Substitutions in a minibinder against the repressor NicR

The target was the HTH-type transcriptional repressor NicR from Rhodobacterales.

Target sequence: MPKSQPYWQMPAFLEDTGGPDYTMMDHEDYLTYRIGMLSGEFNRNISKYNARHFDLTLAEGRVLTRLVDSEPLSYGEICEKLLLDGAQISRAAASLVERGYMRKATDPKDARRAIFELTETGEEVGRSVLKVGRARQKFLLEKLTAAERRTLYRSLSKLMGVMADLNASGTLLGEAATAAEE

Starting binder sequence: SEAEAILEELEAELEAALAEFRAKGGPGATKTRDAINRAKNEKAEELERLVESKSDEEADRIFEDFEKRVARRYERFEELAHEFNKEYRRERGE

A model of the two together, with the target as the first chain:
Amino acid sequence: MPKSQPYWQMPAFLEDTGGPDYTMMDHEDYLTYRIGMLSGEFNRNISKYNARHFDLTLAEGRVLTRLVDSEPLSYGEICEKLLLDGAQISRAAASLVERGYMRKATDPKDARRAIFELTETGEEVGRSVLKVGRARQKFLLEKLTAAERRTLYRSLSKLMGVMADLNASGTLLGEAATAAEE
Amino acid sequence: SEAEAILEELEAELEAALAEFRAKGGPGATKTRDAINRAKNEKAEELERLVESKSDEEADRIFEDFEKRVARRYERFEELAHEFNKEYRRERGE
Repeated sequence: MPKSQPYWQMPAFLEDTGGPDYTMMDHEDYLTYRIGMLSGEFNRNISKYNARHFDLTLAEGRVLTRLVDSEPLSYGEICEKLLLDGAQISRAAASLVERGYMRKATDPKDARRAIFELTETGEEVGRSVLKVGRARQKFLLEKLTAAERRTLYRSLSKLMGVMADLNASGTLLGEAATAAEE
Repeated sequence: SEAEAILEELEAELEAALAEFRAKGGPGATKTRDAINRAKNEKAEELERLVESKSDEEADRIFEDFEKRVARRYERFEELAHEFNKEYRRERGE
């Protein structure tokens, strides 16, 4: 029985290409599949850690760390660049306020707008979450050589740029890809 | 060298951002973090183009130096941000 390689194994379609043969790709070789699976593994593991060691959800931890050593921020500013939907962030913020980790106040520059900041207790917990997050990054990145780290981040930046350009033009990836095959 | 020139420009931009943050205090933390990240990302792109013609070993040395210079400034930024946050809380009576 041919094996299904684990998604972290180097895919065969890359080894012998004078031009890659993308028809040899299995679904588990797809870049989008592998990134999605790795991201899911990170999130599941981090969620278990946050629940066990901080009594926090993943979303609550992300909101806390966004505000550590920060000026007060609006809801929109908190949500900027978080990888969670607005409903998850809204529930997390409300929970953190109720638990005494955050406080909500009126923006002194615009009374119609709320701003949020950590309480002293929230700052202490948020700093602890951040410290673990940094240790987690160090642990992961130390599994790679310096060349591997440089190439990984460069490649991620290139692909994020492709998606940013497509999104700015309103072009869907599938549309761009099928047009290029002509 | 051309790499050293890019790294010196990076350092100048990072030091300017920290000096501005030091002068303005706590309300500038987000703006300062964004300025540091922008300089880092822009200079990383310049260095990536520069190292396309260099050996893997030289490219690694250049990016290790880049990483060290950036890390030093993030550490100083975080120390400043922490101290300003403590001052802010003391003024609020926390």

All of the structures and binding outcomes below were computational predictions, and none was measured in an experiment.

For this binder, the first variant, E48M/R89K, was predicted to help binding. E48, on the binder's second helix, had rested against target R150 and R154 and formed salt bridges with both. Methionine gave up those charge pairs but still lay against R154. On the binder's third helix, R89 had made a hydrogen bond to the backbone of target L118 and a salt bridge with target E123, while sitting close to the like charge of target R103. Lysine kept both favorable contacts without that close approach, which may have eased some repulsion. Binder Y88 also lost its hydrogen bond and packing with target E117 in this model. Neither substitution was tested alone, so neither could be given the credit. Both were carried forward into the parent sequence, meaning the best design so far, on which each new variant was built and against which it was compared.

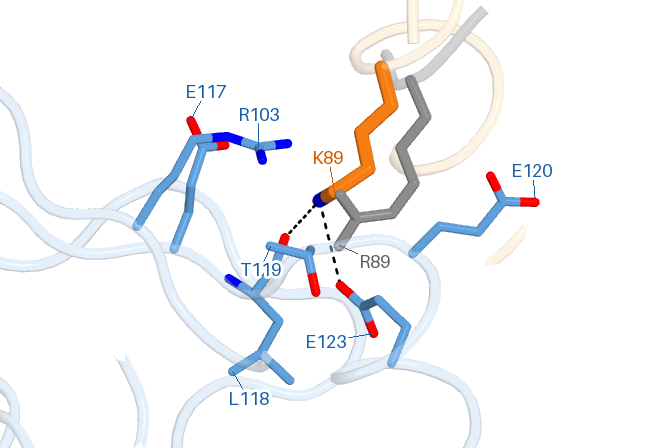
R89K is shown with the old binder side chain in gray, the new one in orange, and target R103, E117, L118, T119, E120 and E123 in blue. The close-ups each come from a single predicted structure, whose polar contacts are dashed; a bond that most other predictions lack is treated as absent in the text.

Taken on its own, D34N appeared to disfavor binding in the prediction. D34, on the binder's second helix, had formed a salt bridge with target K81, and asparagine made a hydrogen bond to the same lysine. The two side chains are nearly identical in size and shape, so the comparison suggested that the negative charge itself was useful here and that a neutral polar contact did not fully replace it. The parent sequence kept D34.

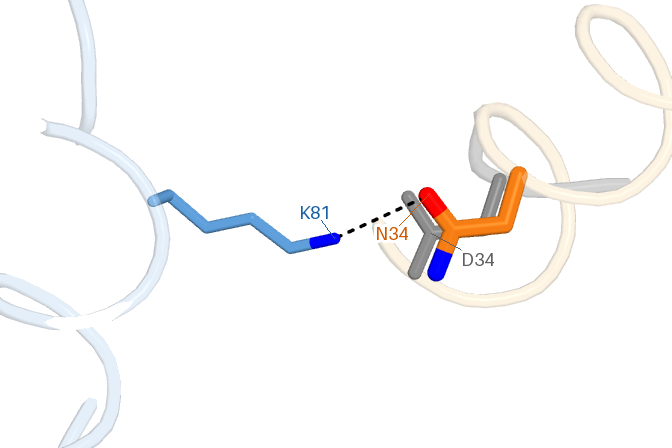
Binder substitution D34N is shown beside target K81.

When E52W/D60W was made, the binder was predicted to bind the target far worse. E52, on the binder's second helix, had formed a salt bridge with target R154, and D60, on its third, had done the same with target R150. With both tryptophans present, the binder could not be placed reliably on the target, so there were no new contacts to interpret. Exchanging two charge pairs for bulky neutral rings was a plausible cause, although this variant could not separate the two positions, or lost charge from added size. Neither substitution was kept.

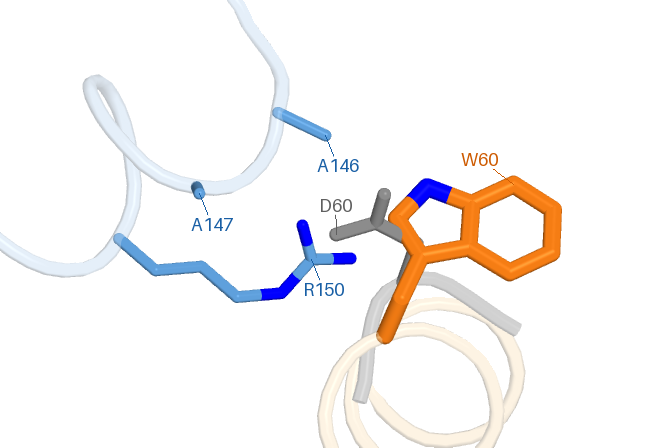
Binder substitution D60W is shown with target A146, A147 and R150.

For this binder, R33M was computed to hinder binding. In the parent sequence, R33 on the second helix only grazed target V68, and methionine found no consistent partner. Elsewhere, binder T30 gained a hydrogen bond to target R66, while binder H82 lost one to target R127. That distant loss may have contributed, but the contacts did not clearly explain the outcome. The arginine stayed.

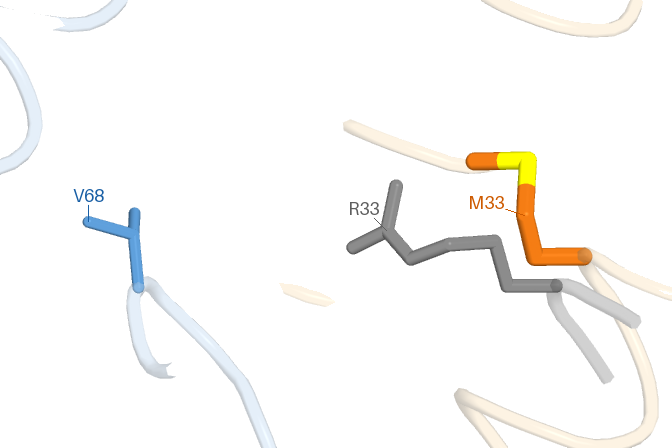
Binder substitution R33M is shown near target V68.

Taken as a pair, D56E/N85K appeared to disfavor predicted binding strongly. Both positions lay on the binder's third helix, where D56 had made only marginal contact with target R150, while N85 had packed against target D69 and hydrogen-bonded to target E123. The variant gave no trustworthy model of the complex. A lysine might look well suited to two acidic neighbors, but it is much longer than asparagine and may not have fitted the same space. That remained a guess, since the lengthened acid at binder position 56 could also have played a part. The parent sequence was unchanged.

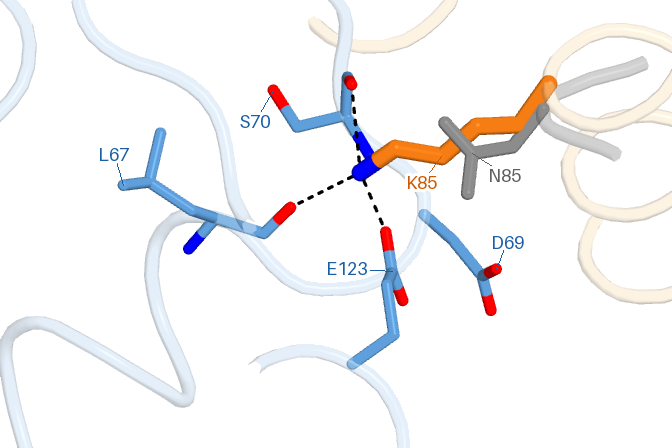
Binder substitution N85K is shown among target L67, D69, S70 and E123.

With A29L made, the binder was expected to bind the target far worse. A29, on the binder's second helix, had formed a backbone hydrogen bond with target E71, and the leucine variant had no dependable bound arrangement. Leucine offers the same backbone groups as alanine, so the likely difficulty was bulk. Where a main chain approaches the target closely enough to hydrogen-bond, a larger side chain can obstruct that approach. Alanine was retained.

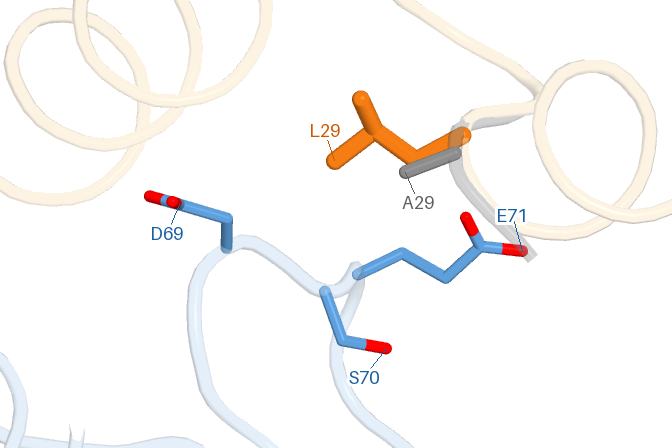
Binder substitution A29L is shown next to target D69, S70 and E71.

For this binder, E52K was predicted to hinder binding severely. It replaced the second-helix glutamate that had paired with target R154, and the position of the binder on the target became uncertain. The simplest reading was that reversing the charge turned an attraction into a repulsion. This agreed with the earlier double tryptophan variant, which had also removed that acid, and it showed that a change at binder position 52 alone could upset the modelled complex. The glutamate stayed in the parent sequence.

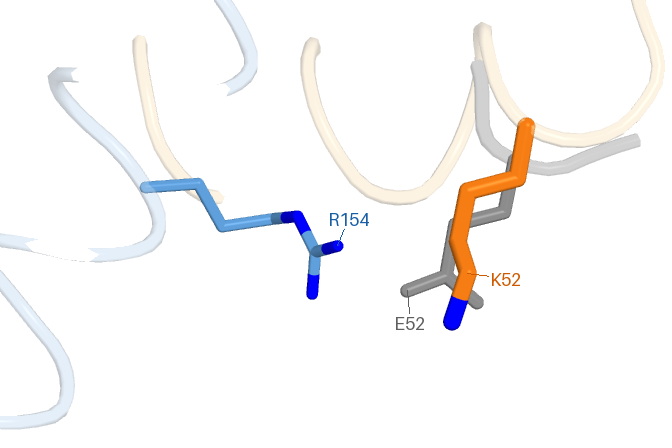
Binder substitution E52K is shown with target R154.

Taken on its own, R49D appeared to favor binding in the calculations. R49, on the binder's second helix, had made no lasting contact with the target, whereas aspartate formed a salt bridge with target R154. Binder H82 stopped packing against target R127, but the variant still came out ahead. The new acid sat about one helical turn from binder E52, so it probably reinforced a negative patch facing the target arginine while removing a positive charge from the neighborhood. R49D joined E48M/R89K in the parent sequence.

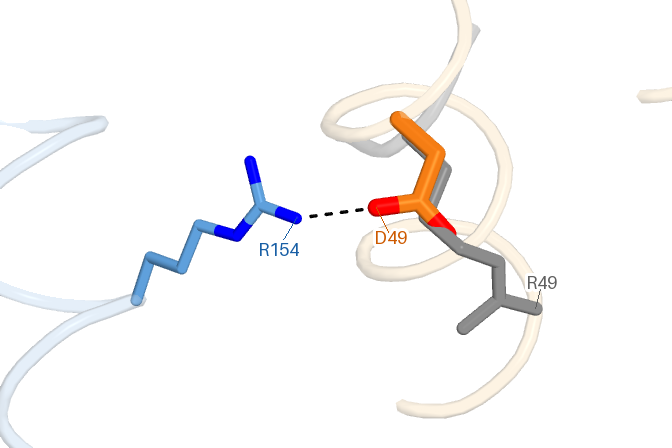
Binder substitution R49D is shown with target R154.

When G26L was made, the binder was predicted to bind the target better. G26, near the start of the binder's second helix, had only brushed target E71. Leucine packed against both S70 and E71 of that target loop. These are polar residues, but their carbon atoms still offer a surface for a nonpolar side chain, and the added packing probably accounted for the gain. Leucine also favors a helix more than glycine does. The contrast with A29L suggested that room for bulk beside this loop depended on the exact position. G26L was carried forward.

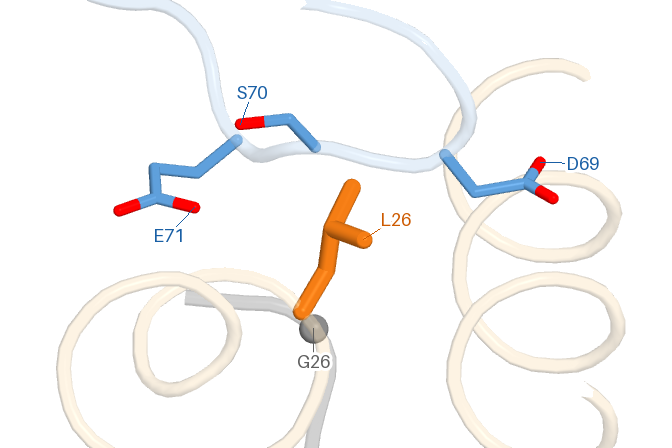
Binder substitution G26L is shown beside target D69, S70 and E71.

For this binder, A59D hindered predicted binding. A59, on the binder's third helix, had been in slight contact with target R150. Aspartate formed no salt bridge with that arginine and had no other persistent target contact. One possibility was that it paid the costs of a charged group with low helix propensity and received nothing in return, though the contacts did not establish this. Simply placing an acid near an arginine was not enough, and the alanine was kept.

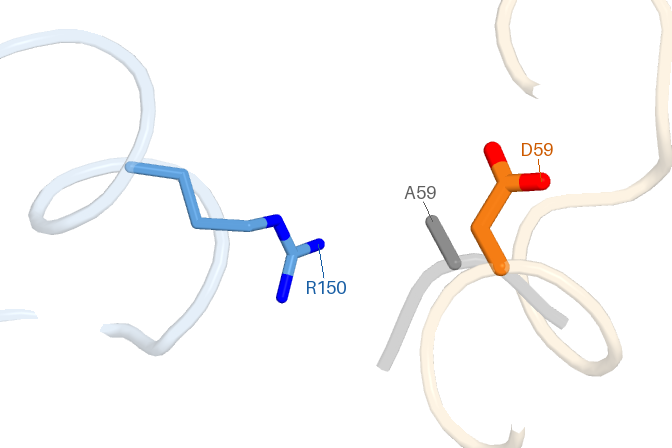
Binder substitution A59D is shown near target R150.

Taken on its own, F63Q appeared to disfavor binding in the model. F63, on the binder's third helix, had lain against target R150, and glutamine did not maintain any contact with the target. An aromatic ring provides a broad surface for an arginine's aliphatic stem or flat guanidinium group, which a flexible amide reproduces poorly. Losing that surface was the likely cost, and the parent sequence retained the phenylalanine.

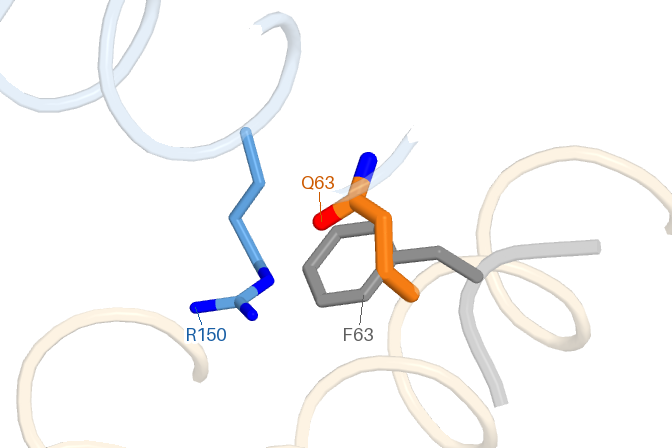
Binder substitution F63Q is shown with target R150.

With A12G/K89W made, the binder was computed to bind the target far worse. Position 12, on the binder's first helix, had no regular target contact as either alanine or glycine. On the third helix, tryptophan gave up the lysine's hydrogen bond to the target L118 backbone and its salt bridge with target E123, and instead packed against target R103, L118, T119 and E120. Binder A81 gained packing against target D69, but binder H82 lost both its packing and its hydrogen bond there, and binder L26 no longer rested on target E71. The large ring may have shifted the interface while sacrificing specific polar contacts, and glycine may have destabilized the first helix. The two effects could not be separated, and neither substitution was kept.

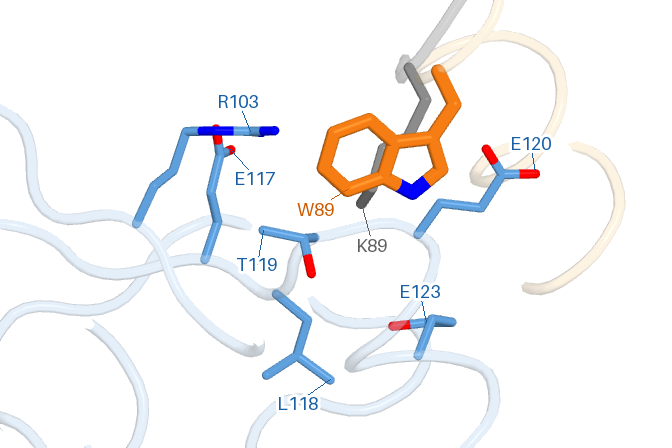
Binder substitution K89W is shown with target R103, E117, L118, T119, E120 and E123.

For this binder, E79D was predicted to be roughly binding-neutral. Although position 79 lay on the binder's third helix, which supplied much of the interface, neither glutamate nor aspartate engaged the target in a sustained way. Shortening the side chain by one carbon preserved its charge and removed no contact, which fitted the lack of effect. The parent sequence stayed as it was.

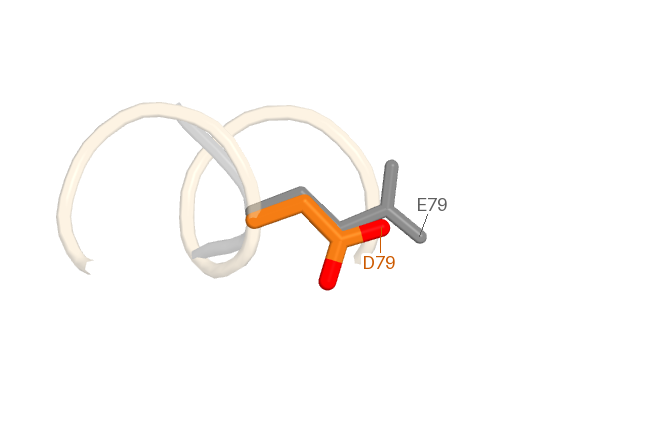
Binder substitution E79D is shown with no target residue close enough to be drawn.

Taken on its own, E94L appeared to be about binding-neutral in the prediction. E94, in the loop at the binder's C terminus, had formed a salt bridge with target R103, and leucine packed against the same arginine. Either the packing made up for the lost charge pair, or that pair had been worth little, as is common at an exposed and mobile chain end. The substitution was not carried forward.

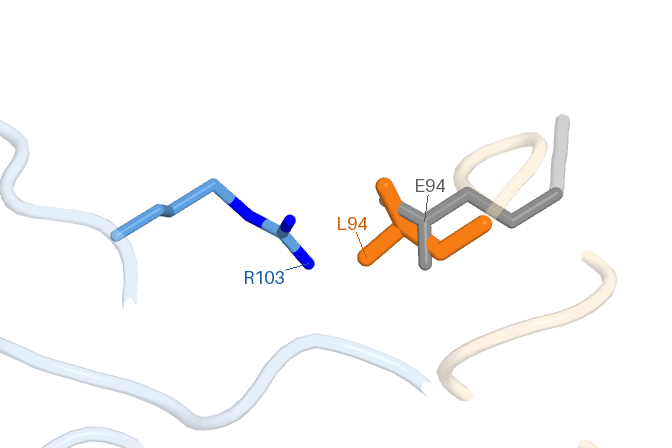
Binder substitution E94L is shown beside target R103.

When Y88R was made, the binder was expected to bind the target far worse. In the model of the current parent sequence, Y88 on the third helix both packed against target E117 and hydrogen-bonded to it. Arginine replaced these contacts with a salt bridge, and other parts of the interface rearranged. Binder H82 and N85 lost their hydrogen bonds to target D69, the histidine also lost its packing there, and binder E78 came close to the like charge of that aspartate. New packing of binder A29 on target S70 and binder A81 on target D69 evidently did not compensate. The tyrosine ring probably helped to hold the helix where its neighbors could make their polar contacts, and it was retained.

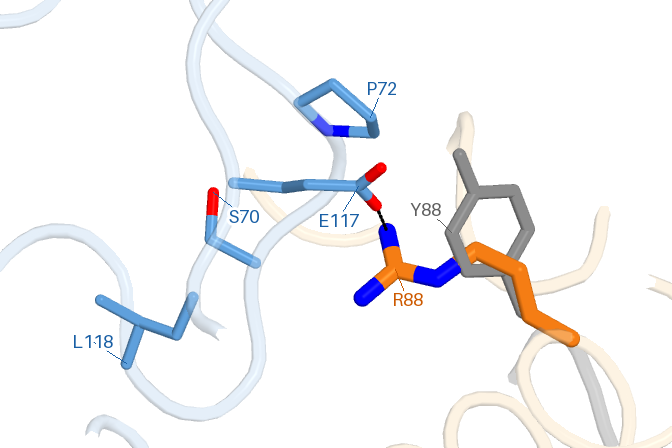
Binder substitution Y88R is shown with target S70, P72, E117 and L118.

For this binder, E94Q was computed to be essentially binding-neutral. The terminal glutamate's salt bridge with target R103 disappeared, and glutamine made no stable contact in its place. Since both leucine and glutamine were tolerated, with or without a replacement contact, the more economical explanation was that this position contributed little. The parent sequence kept E94.

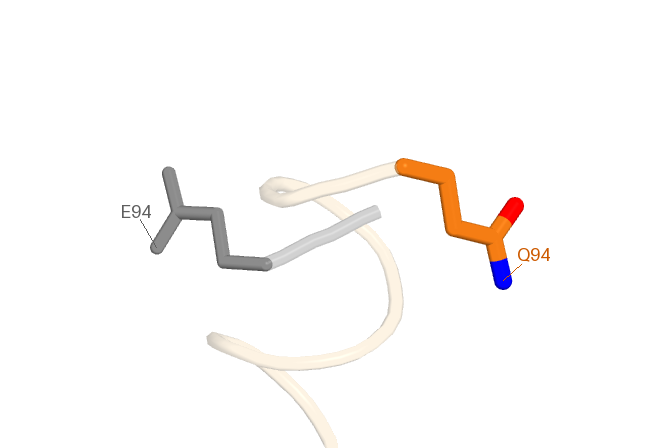
Binder substitution E94Q is shown with the old binder laid onto the new pose and no target residue near enough to be drawn.

The best design overall carried G26L/E48M/R49D/R89K. It was predicted to bind far better than the starting sequence, and its interface was modelled with confidence.

Final binder sequence: SEAEAILEELEAELEAALAEFRAKGLPGATKTRDAINRAKNEKAEELMDLVESKSDEEADRIFEDFEKRVARRYERFEELAHEFNKEYKRERGE

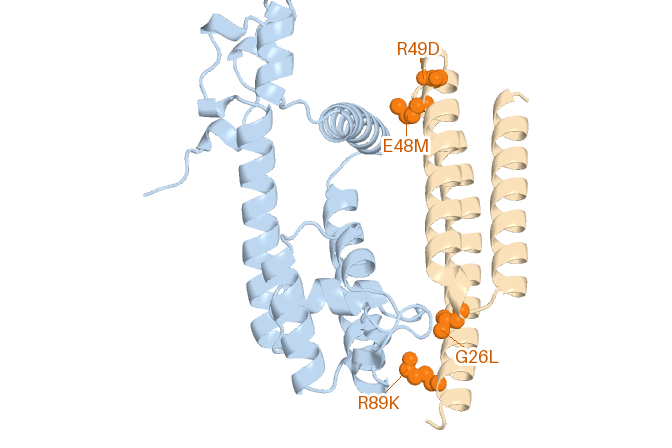
The whole final complex is shown with the target in pale blue, the binder in pale orange, and the side chains that differ from the start as orange spheres.

The predictions favored a binder that met target R150 and R154 with both acids and packing surface. Binder E45, D49 and E52 paired with target R154, binder D60 paired with target R150, and binder M48 and F63 supplied nonpolar contact with this arginine patch. Single substitutions supported acids at binder positions 49 and 52 and the aromatic ring at 63, along with an acid at 34 facing target K81. Beside the target loop from D69 to E71, the models preferred leucine at binder position 26 and a small alanine at 29, with binder T30 hydrogen-bonding to target E71. They also preferred arginine to methionine at binder position 33, for unclear reasons.

Along the binder's third helix, the favored arrangement had H82 and N85 hydrogen-bonding to target D69, tyrosine at 88 against target E117, and lysine at 89 reaching target E123 and the target L118 backbone. Binder positions 79 and 94 tolerated the substitutions tried. On the binder, the predictions argued against a positive charge at 52, bulk at 29, an acid at 59, and exchanging the rings at 63 and 88 for flexible polar side chains. Tryptophans at 52, 60 and 89 and lysine at 85 also looked best avoided, although each was seen only in a double substitution.